# Antibody Fv variants against a Pseudomonas tail fiber assembly protein

Target, the Pseudomonas tail fiber assembly protein: MFASKKTGYFYDPAINELMPSDAVEIDAEIHAALLKGQGEGKVITWAEDGYPFLSDPTPPSQEELAAVERAWRDLQLAATDSVVTRHRDELEDGSPTSLTPDQYAELQAYRRQLRDWPKAGEFPLNEHRPTAPGWLAITER

Starting Fv, with heavy (H:) and light (L:) chains each numbered sequentially: VH: QVQLVQSGAEVKKPGASVKVSCKAFGYTFTDYGMHWVRQAPGQGLEWVGWIELEEGVANYAQKFQGRVTMTRDTSISTAYMELSRLRSDDTAVYYCARNDYQTKANDIWGQGTMVTVSS VL: DIQMTQSPSSVSASVGDRVTIACRASESVDDALNWYQQRPGKAPQLLIYAASTLHSGVPSRFSGSGSGTDFTLTINSLQPEDFATYYCQQHNNIRFTFGGGTKLEIK

Computed backbone of the complex, before any changes:
């Protein structure tokens, strides 16, 4: 079995007739250990000489956690946009609304909390996300 | 603007060969791989092979071994796929797709080239 | 070669629904799995790589999960533009295999 630092792929000579010139040979035991370690949450890392080894994944940075929380917040705003639109369409049509005036006010308060989430002191800790009203049926990610 | 532009549609008879080109724009051509994927009418995607573009090292799906050749010309940022001894079941849209070595995914695709093989 | 089996082959759903698409490998591929979306008449587009990582610019309503042999793509709160065919792809040992595809249709 061979590994290429350049492409990050493994090459089996029985299947892959050609490989990049940077490929280094690894024995079958090393290849199996690398795959097992990936399945256990380890990350394959490449030495300067091109030889692969296992390392621990880096914890998410504050920037990465913030990106996840902004994406979650945007999903909640997008999902509740349709609830706002439905309420407004029902009012315009003269139809009975599925939301009470109090429920609509709660929805607007929740959406304000979502917009302000990146400014909250607990951001980006996901256990401190704004809480949706109990009556609101939206899918969380 | 990163994009891949493929050559135009081809109509071939059984037994002929076809050579499809794929020109890359807006990025360093040799820093990525190039995959070729086909799709027969109404069917799913089928991997044909790929080429490492700096050294020109190609690897093919077993089904195409001996019939396909993948090459490139780095001076014009163009990859090629040549399929020989064409059969009617080679009728498909042929896509080129850039392969990112970090993500190991095909993040940019060409528009596709229809190759029709009929007697 | 590693066989990739997608299920269902087609699914009908409405805007706003949550849809889950499954992909099963004949042997372990660890996290070496990508998801693609193909709209009618268009080239495929990358959605997810490394089983669960969203490609740049992909809406957060898409998510991927799984490792080893069993993988899922989930679409939360379907939008009109999500009606397309979805393919999984494995890339273990540089032998790439696509699943048969799942067509997502409007109900």

All structures and binding outcomes here were computed predictions, with no affinity measurements behind them.

## 1. H:E55H/H:K104W

The double mutation H:E55H/H:K104W was predicted to weaken binding relative to the starting template. In CDR-H2, H:E55 had lain against target P20 and hydrogen-bonded to S21, while H:K104 in CDR-H3 had bonded to the target G8 backbone and rested on Y9. The candidate could not be placed reliably. Swapping flexible, charged side chains for rings may have cost those bonds, but neither mutation could be blamed alone.

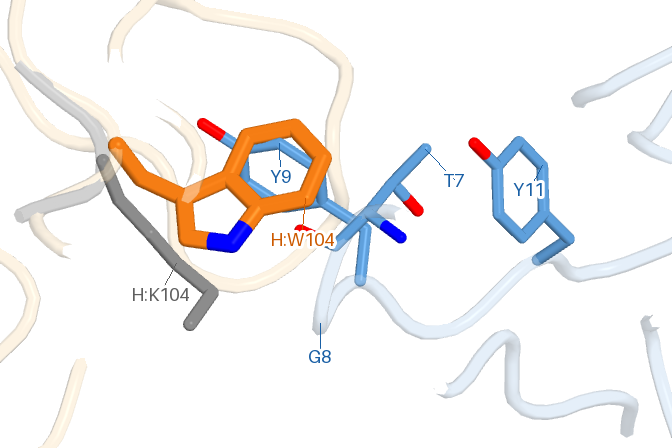
H:K104W overlaid on the earlier pose, with the old side chain gray, the new one orange, and target T7, G8, Y9 and Y11 blue. In every panel, a dashed line is a polar contact in that particular model; a bond that most other predictions lack is treated as absent in the text.

## 2. H:E54D/H:A58P

Predicted binding was essentially unchanged by H:E54D/H:A58P, both in CDR-H2, so the template stayed. The shorter acid kept the salt bridge to target K6, and proline, like alanine, only grazed target L18. Gains elsewhere, including an H:E55 salt bridge to K6, may have offset losses such as the H:N99 hydrogen bond to target Y9.

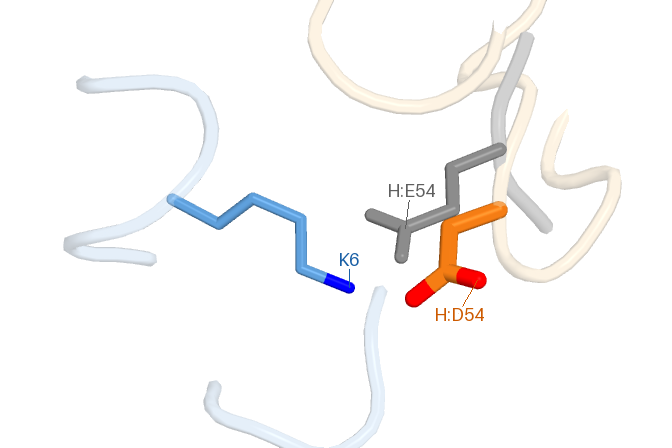
H:E54D beside target K6.

## 3. H:N59L

The H:N59L candidate was predicted to bind worse. This CDR-H2 asparagine had touched target N16 and hydrogen-bonded to the backbone of L18. Leucine is similar in size but has no polar group, which may explain the result, although the modelled complex was too uncertain to show its contacts.

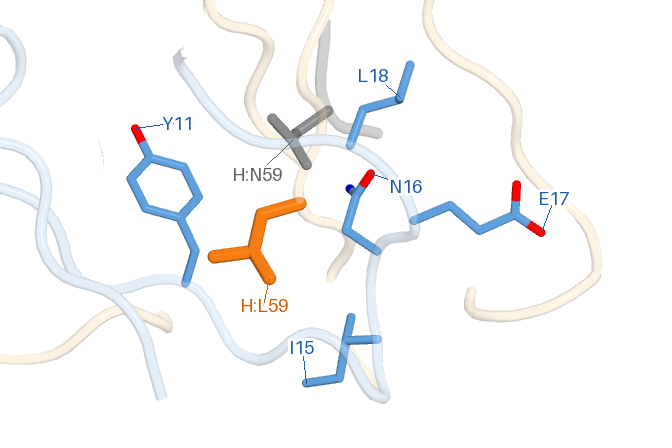
H:N59L with target Y11, I15, N16, E17 and L18.

## 4. H:N59H

At the same position, H:N59H was expected to hurt, and again no dependable binding mode emerged. Histidine can form hydrogen bonds, so polarity alone seemed insufficient. Reaching the target backbone probably depended on the size and geometry of the asparagine amide.

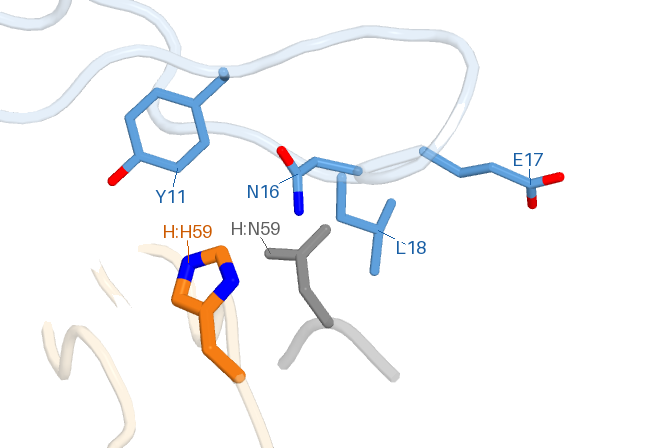
H:N59H with target Y11, N16, E17 and L18.

## 5. H:Y101S

In CDR-H3, H:Y101S reduced predicted binding. The tyrosine had rested against target T7, and serine, which keeps a hydroxyl but lacks the ring, was presumably too small to cover that surface. Where the candidate sat on the target remained uncertain.

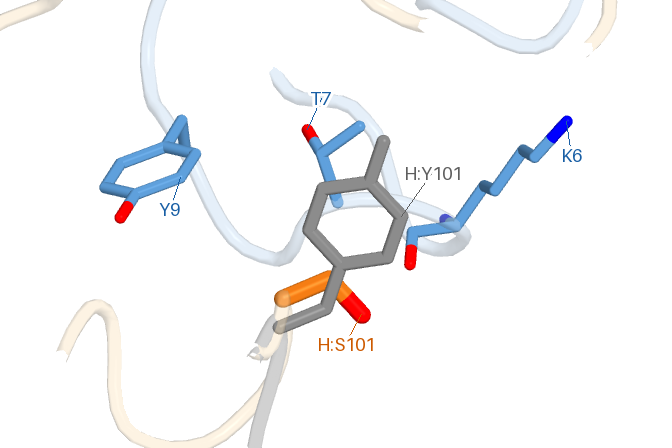
H:Y101S overlaid on the earlier pose, near target K6, T7 and Y9.

## 6. L:I94A

L:I94A, in CDR-L3, was predicted to strengthen binding greatly, and this candidate became the template. Isoleucine had contacted target Y9, Y11 and N16. Alanine kept the contacts with the tyrosines, which lie on a target strand, and gave up N16, while neighbouring L:N93 gained a backbone hydrogen bond to that residue. The branched side chain had probably crowded the site, and trimming it may have let the loop settle against the target.

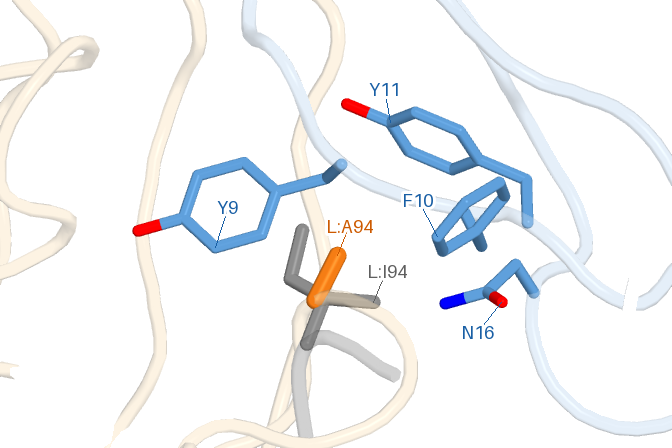
L:I94A with target Y9, F10, Y11 and N16.

## 7. H:Y101Q

With H:Y101Q, predicted binding fell sharply. In the new template, H:Y101 had lain against both T7 and Y9 of the target. Glutamine reaches further than serine but offers no broad aromatic face, a plausible cause of the loss, though no trustworthy arrangement of the complex was obtained.

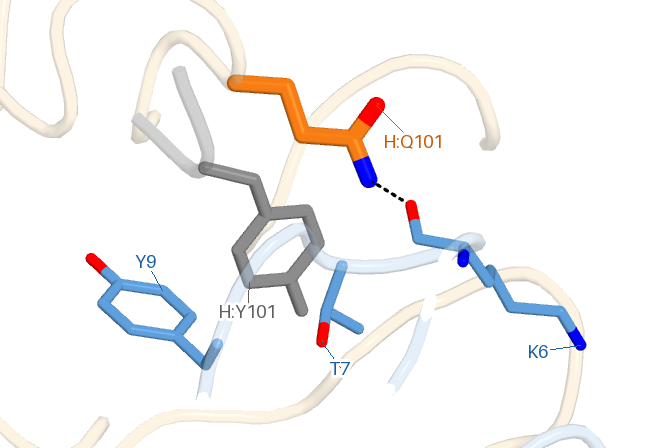
H:Y101Q near target K6, T7 and Y9.

## 8. H:V57Y

The CDR-H2 mutation H:V57Y was predicted to weaken binding. Valine had contacted target L18 and M19, and tyrosine extended this to P20. Although H:Y101 also picked up target K6, packing was lost between H:W50 and target T7, H:E52 and K6, and H:E55 and P20. The larger ring apparently made room for itself at its neighbours' expense.

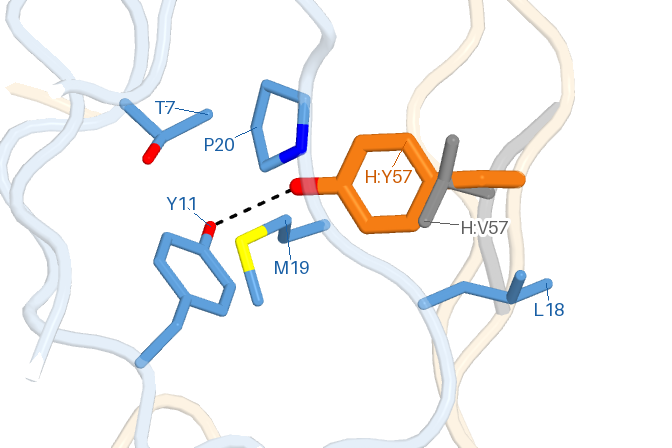
H:V57Y with target T7, Y11, L18, M19 and P20.

## 9. H:E54D/L:D30Y

The H:E54D/L:D30Y candidate was predicted to bind better, and both mutations were carried forward. H:D54 preserved the salt bridge to target K6. In CDR-L1, tyrosine took over the aspartate's contact with L35 on a target helix, and a ring should suit that hydrophobic partner better than a charge. Hydrogen bonds also appeared from H:N59 to the target L18 backbone, H:Q65 to E17, and L:D31 to Q38. This comparison alone could not apportion the gain.

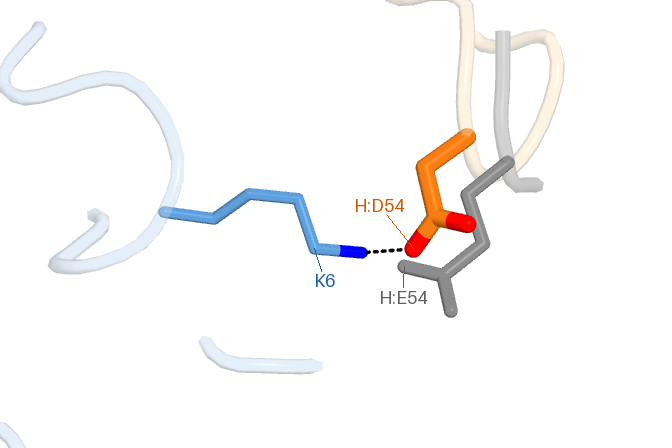
The H:E54D mutation and target K6.

## 10. H:V57L

H:V57L left predicted binding about the same and was not kept. Leucine held on to target M19 but no longer met L18. Contacts from H:W50, H:E52 and H:N59 to target T7, K6 and N16, respectively, also disappeared. The contacts did not explain why these losses were tolerated.

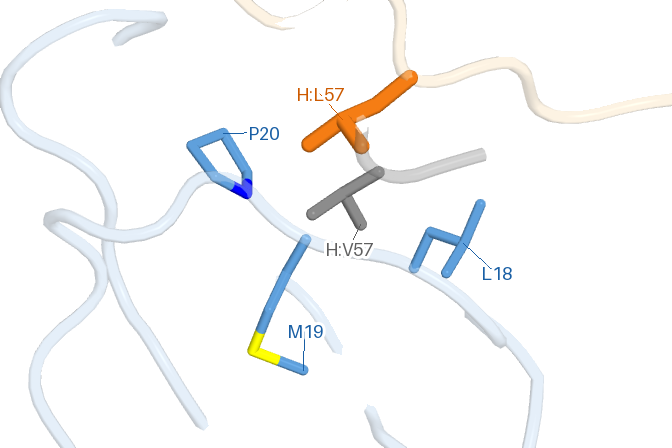
H:V57L against target L18, M19 and P20.

## 11. H:N59L/H:K104M

Together, H:N59L/H:K104M were expected to hurt severely. In the template, H:N59 had hydrogen-bonded to target N16 and the L18 backbone, and H:K104 to the G8 backbone. Both replacements kept roughly the original bulk while removing the polar tip, which suggested that those bonds mattered. The candidate's placement was unreliable, however, and the share due to H:K104M was unknown.

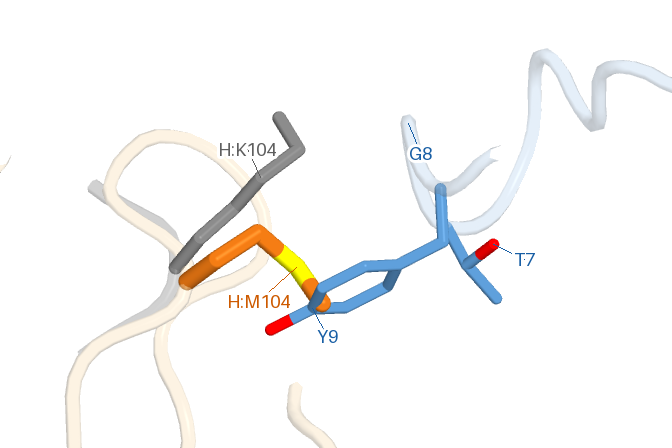
H:K104M overlaid on the earlier pose, with target T7, G8 and Y9.

## 12. L:D31N

Predicted binding held steady with L:D31N in CDR-L1, and the template kept its aspartate. A hydrogen bond to target Q38 gave way to packing against G39, while L:N93 lost touch with target I15. Neither the charge nor that particular bond appeared essential.

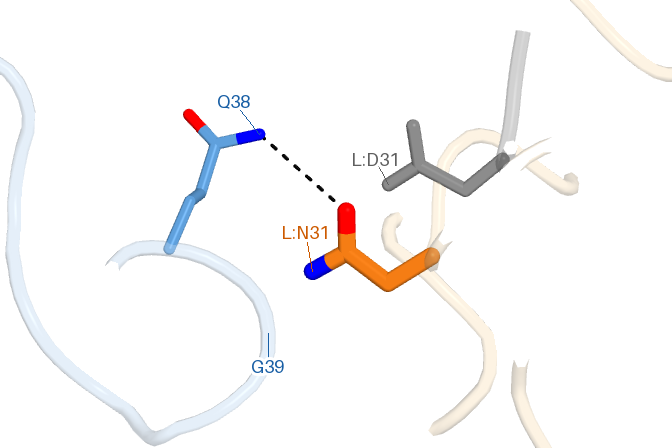
L:D31N beside target Q38 and G39.

## 13. H:E55L/H:Y101P

The H:E55L/H:Y101P candidate was predicted to bind far worse. Leucine retained only the contact with target P20, forfeiting the glutamate's salt bridge to K6 and hydrogen bonds to S21. Proline touched target T7 but not Y9, and may also have constrained CDR-H3. The bonds from H:N59 to target L18 and H:Q65 to E17 vanished too. Either mutation, or both, could have been responsible.

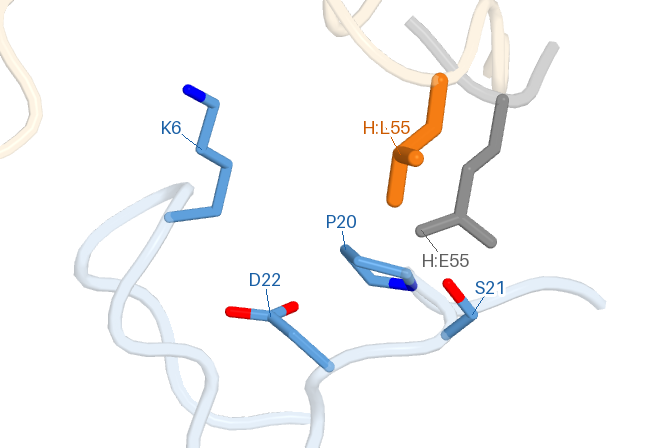
H:E55L with target K6, P20, S21 and D22.

## 14. L:A32L

L:A32L improved predicted binding and entered the template. The CDR-L1 alanine had made no consistent contact, whereas leucine reached target L35, already the partner of L:Y30. Fuller burial of this hydrophobic spot on the helix probably outweighed the lost contact between L:N93 and target I15.

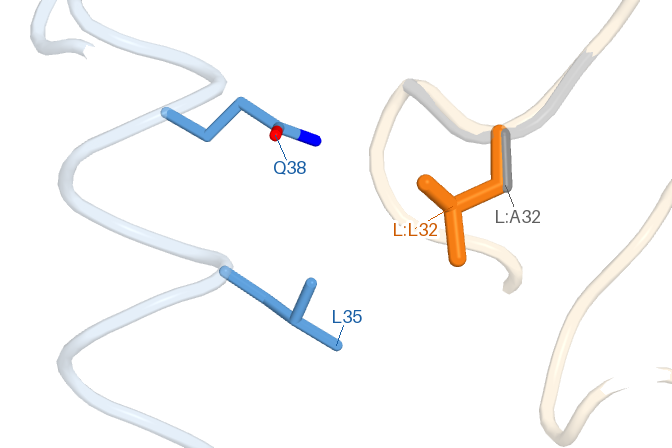
L:A32L near target L35 and Q38, with the old binder overlaid on the new pose.

## 15. H:A58P

On its own, H:A58P made no appreciable difference to predicted binding and was not adopted. Proline sat more fully against target L18, which alanine had only brushed. The position seemed able to accommodate the rigid ring without profiting from it.

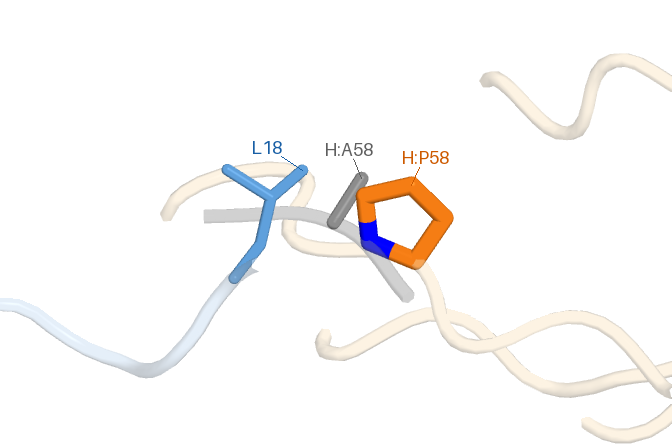
H:A58P beside target L18.

## 16. H:D54E

The reversion H:D54E was predicted to be neutral, so aspartate stayed. Glutamate kept the salt bridge to target K6 and added some packing against it. Since either acid served, the gain in candidate 9 most likely came from L:D30Y.

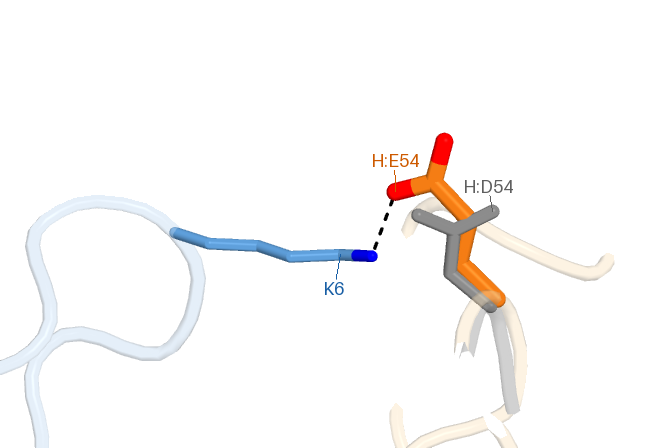
H:D54E beside target K6.

## 17. H:Y101T

H:Y101T was predicted to weaken binding. Threonine maintained the contact with target T7 but lost Y9. Taken with the serine, glutamine and proline candidates, this suggested that the tyrosine ring's breadth was what suited the site.

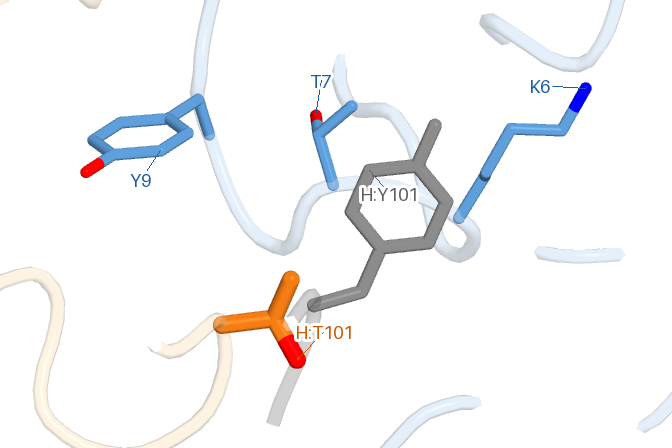
H:Y101T near target K6, T7 and Y9.

## The best design and what the target favors

The best design was candidate 14, carrying H:E54D/L:D30Y/L:A32L/L:I94A. It was predicted to bind far better than the start, and its interface was modelled with confidence.

Its sequence: VH: QVQLVQSGAEVKKPGASVKVSCKAFGYTFTDYGMHWVRQAPGQGLEWVGWIELDEGVANYAQKFQGRVTMTRDTSISTAYMELSRLRSDDTAVYYCARNDYQTKANDIWGQGTMVTVSS VL: DIQMTQSPSSVSASVGDRVTIACRASESVYDLLNWYQQRPGKAPQLLIYAASTLHSGVPSRFSGSGSGTDFTLTINSLQPEDFATYYCQQHNNARFTFGGGTKLEIK

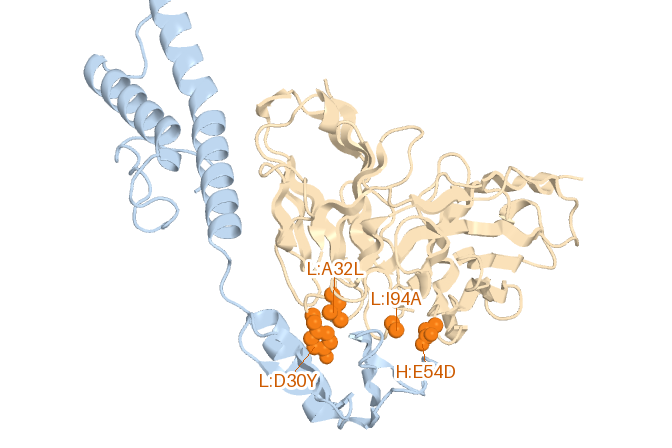
The whole final complex, with the target pale blue, the binder pale orange, and side chains that differ from the start as orange spheres.

The predictions favored a binder that enclosed target Y9 and its neighbours with H:W50, H:Y101, H:K104 and L:F96, plus a hydrogen bond from H:N99. Of these, H:W50, H:N99 and L:F96 were never varied. Tyrosine was preferred at H:101, whereas L:94, facing target Y9 and Y11, did much better as a small alanine. On the helix, target L35 favored hydrophobic cover from L:Y30 and L:L32.

Along the target loops, the modelled preference was for an acid of either length at H:54 opposite K6, a modest aliphatic residue at H:57 against M19, and asparagine at H:59 beside N16. H:E55, linking target K6 and S21, and H:K104 also looked worth keeping, though each was changed only alongside another mutation. The predictions argued against crowding L:94 or H:57, removing the ring at H:101, and replacing well-placed hydrogen-bonding groups with hydrophobic ones.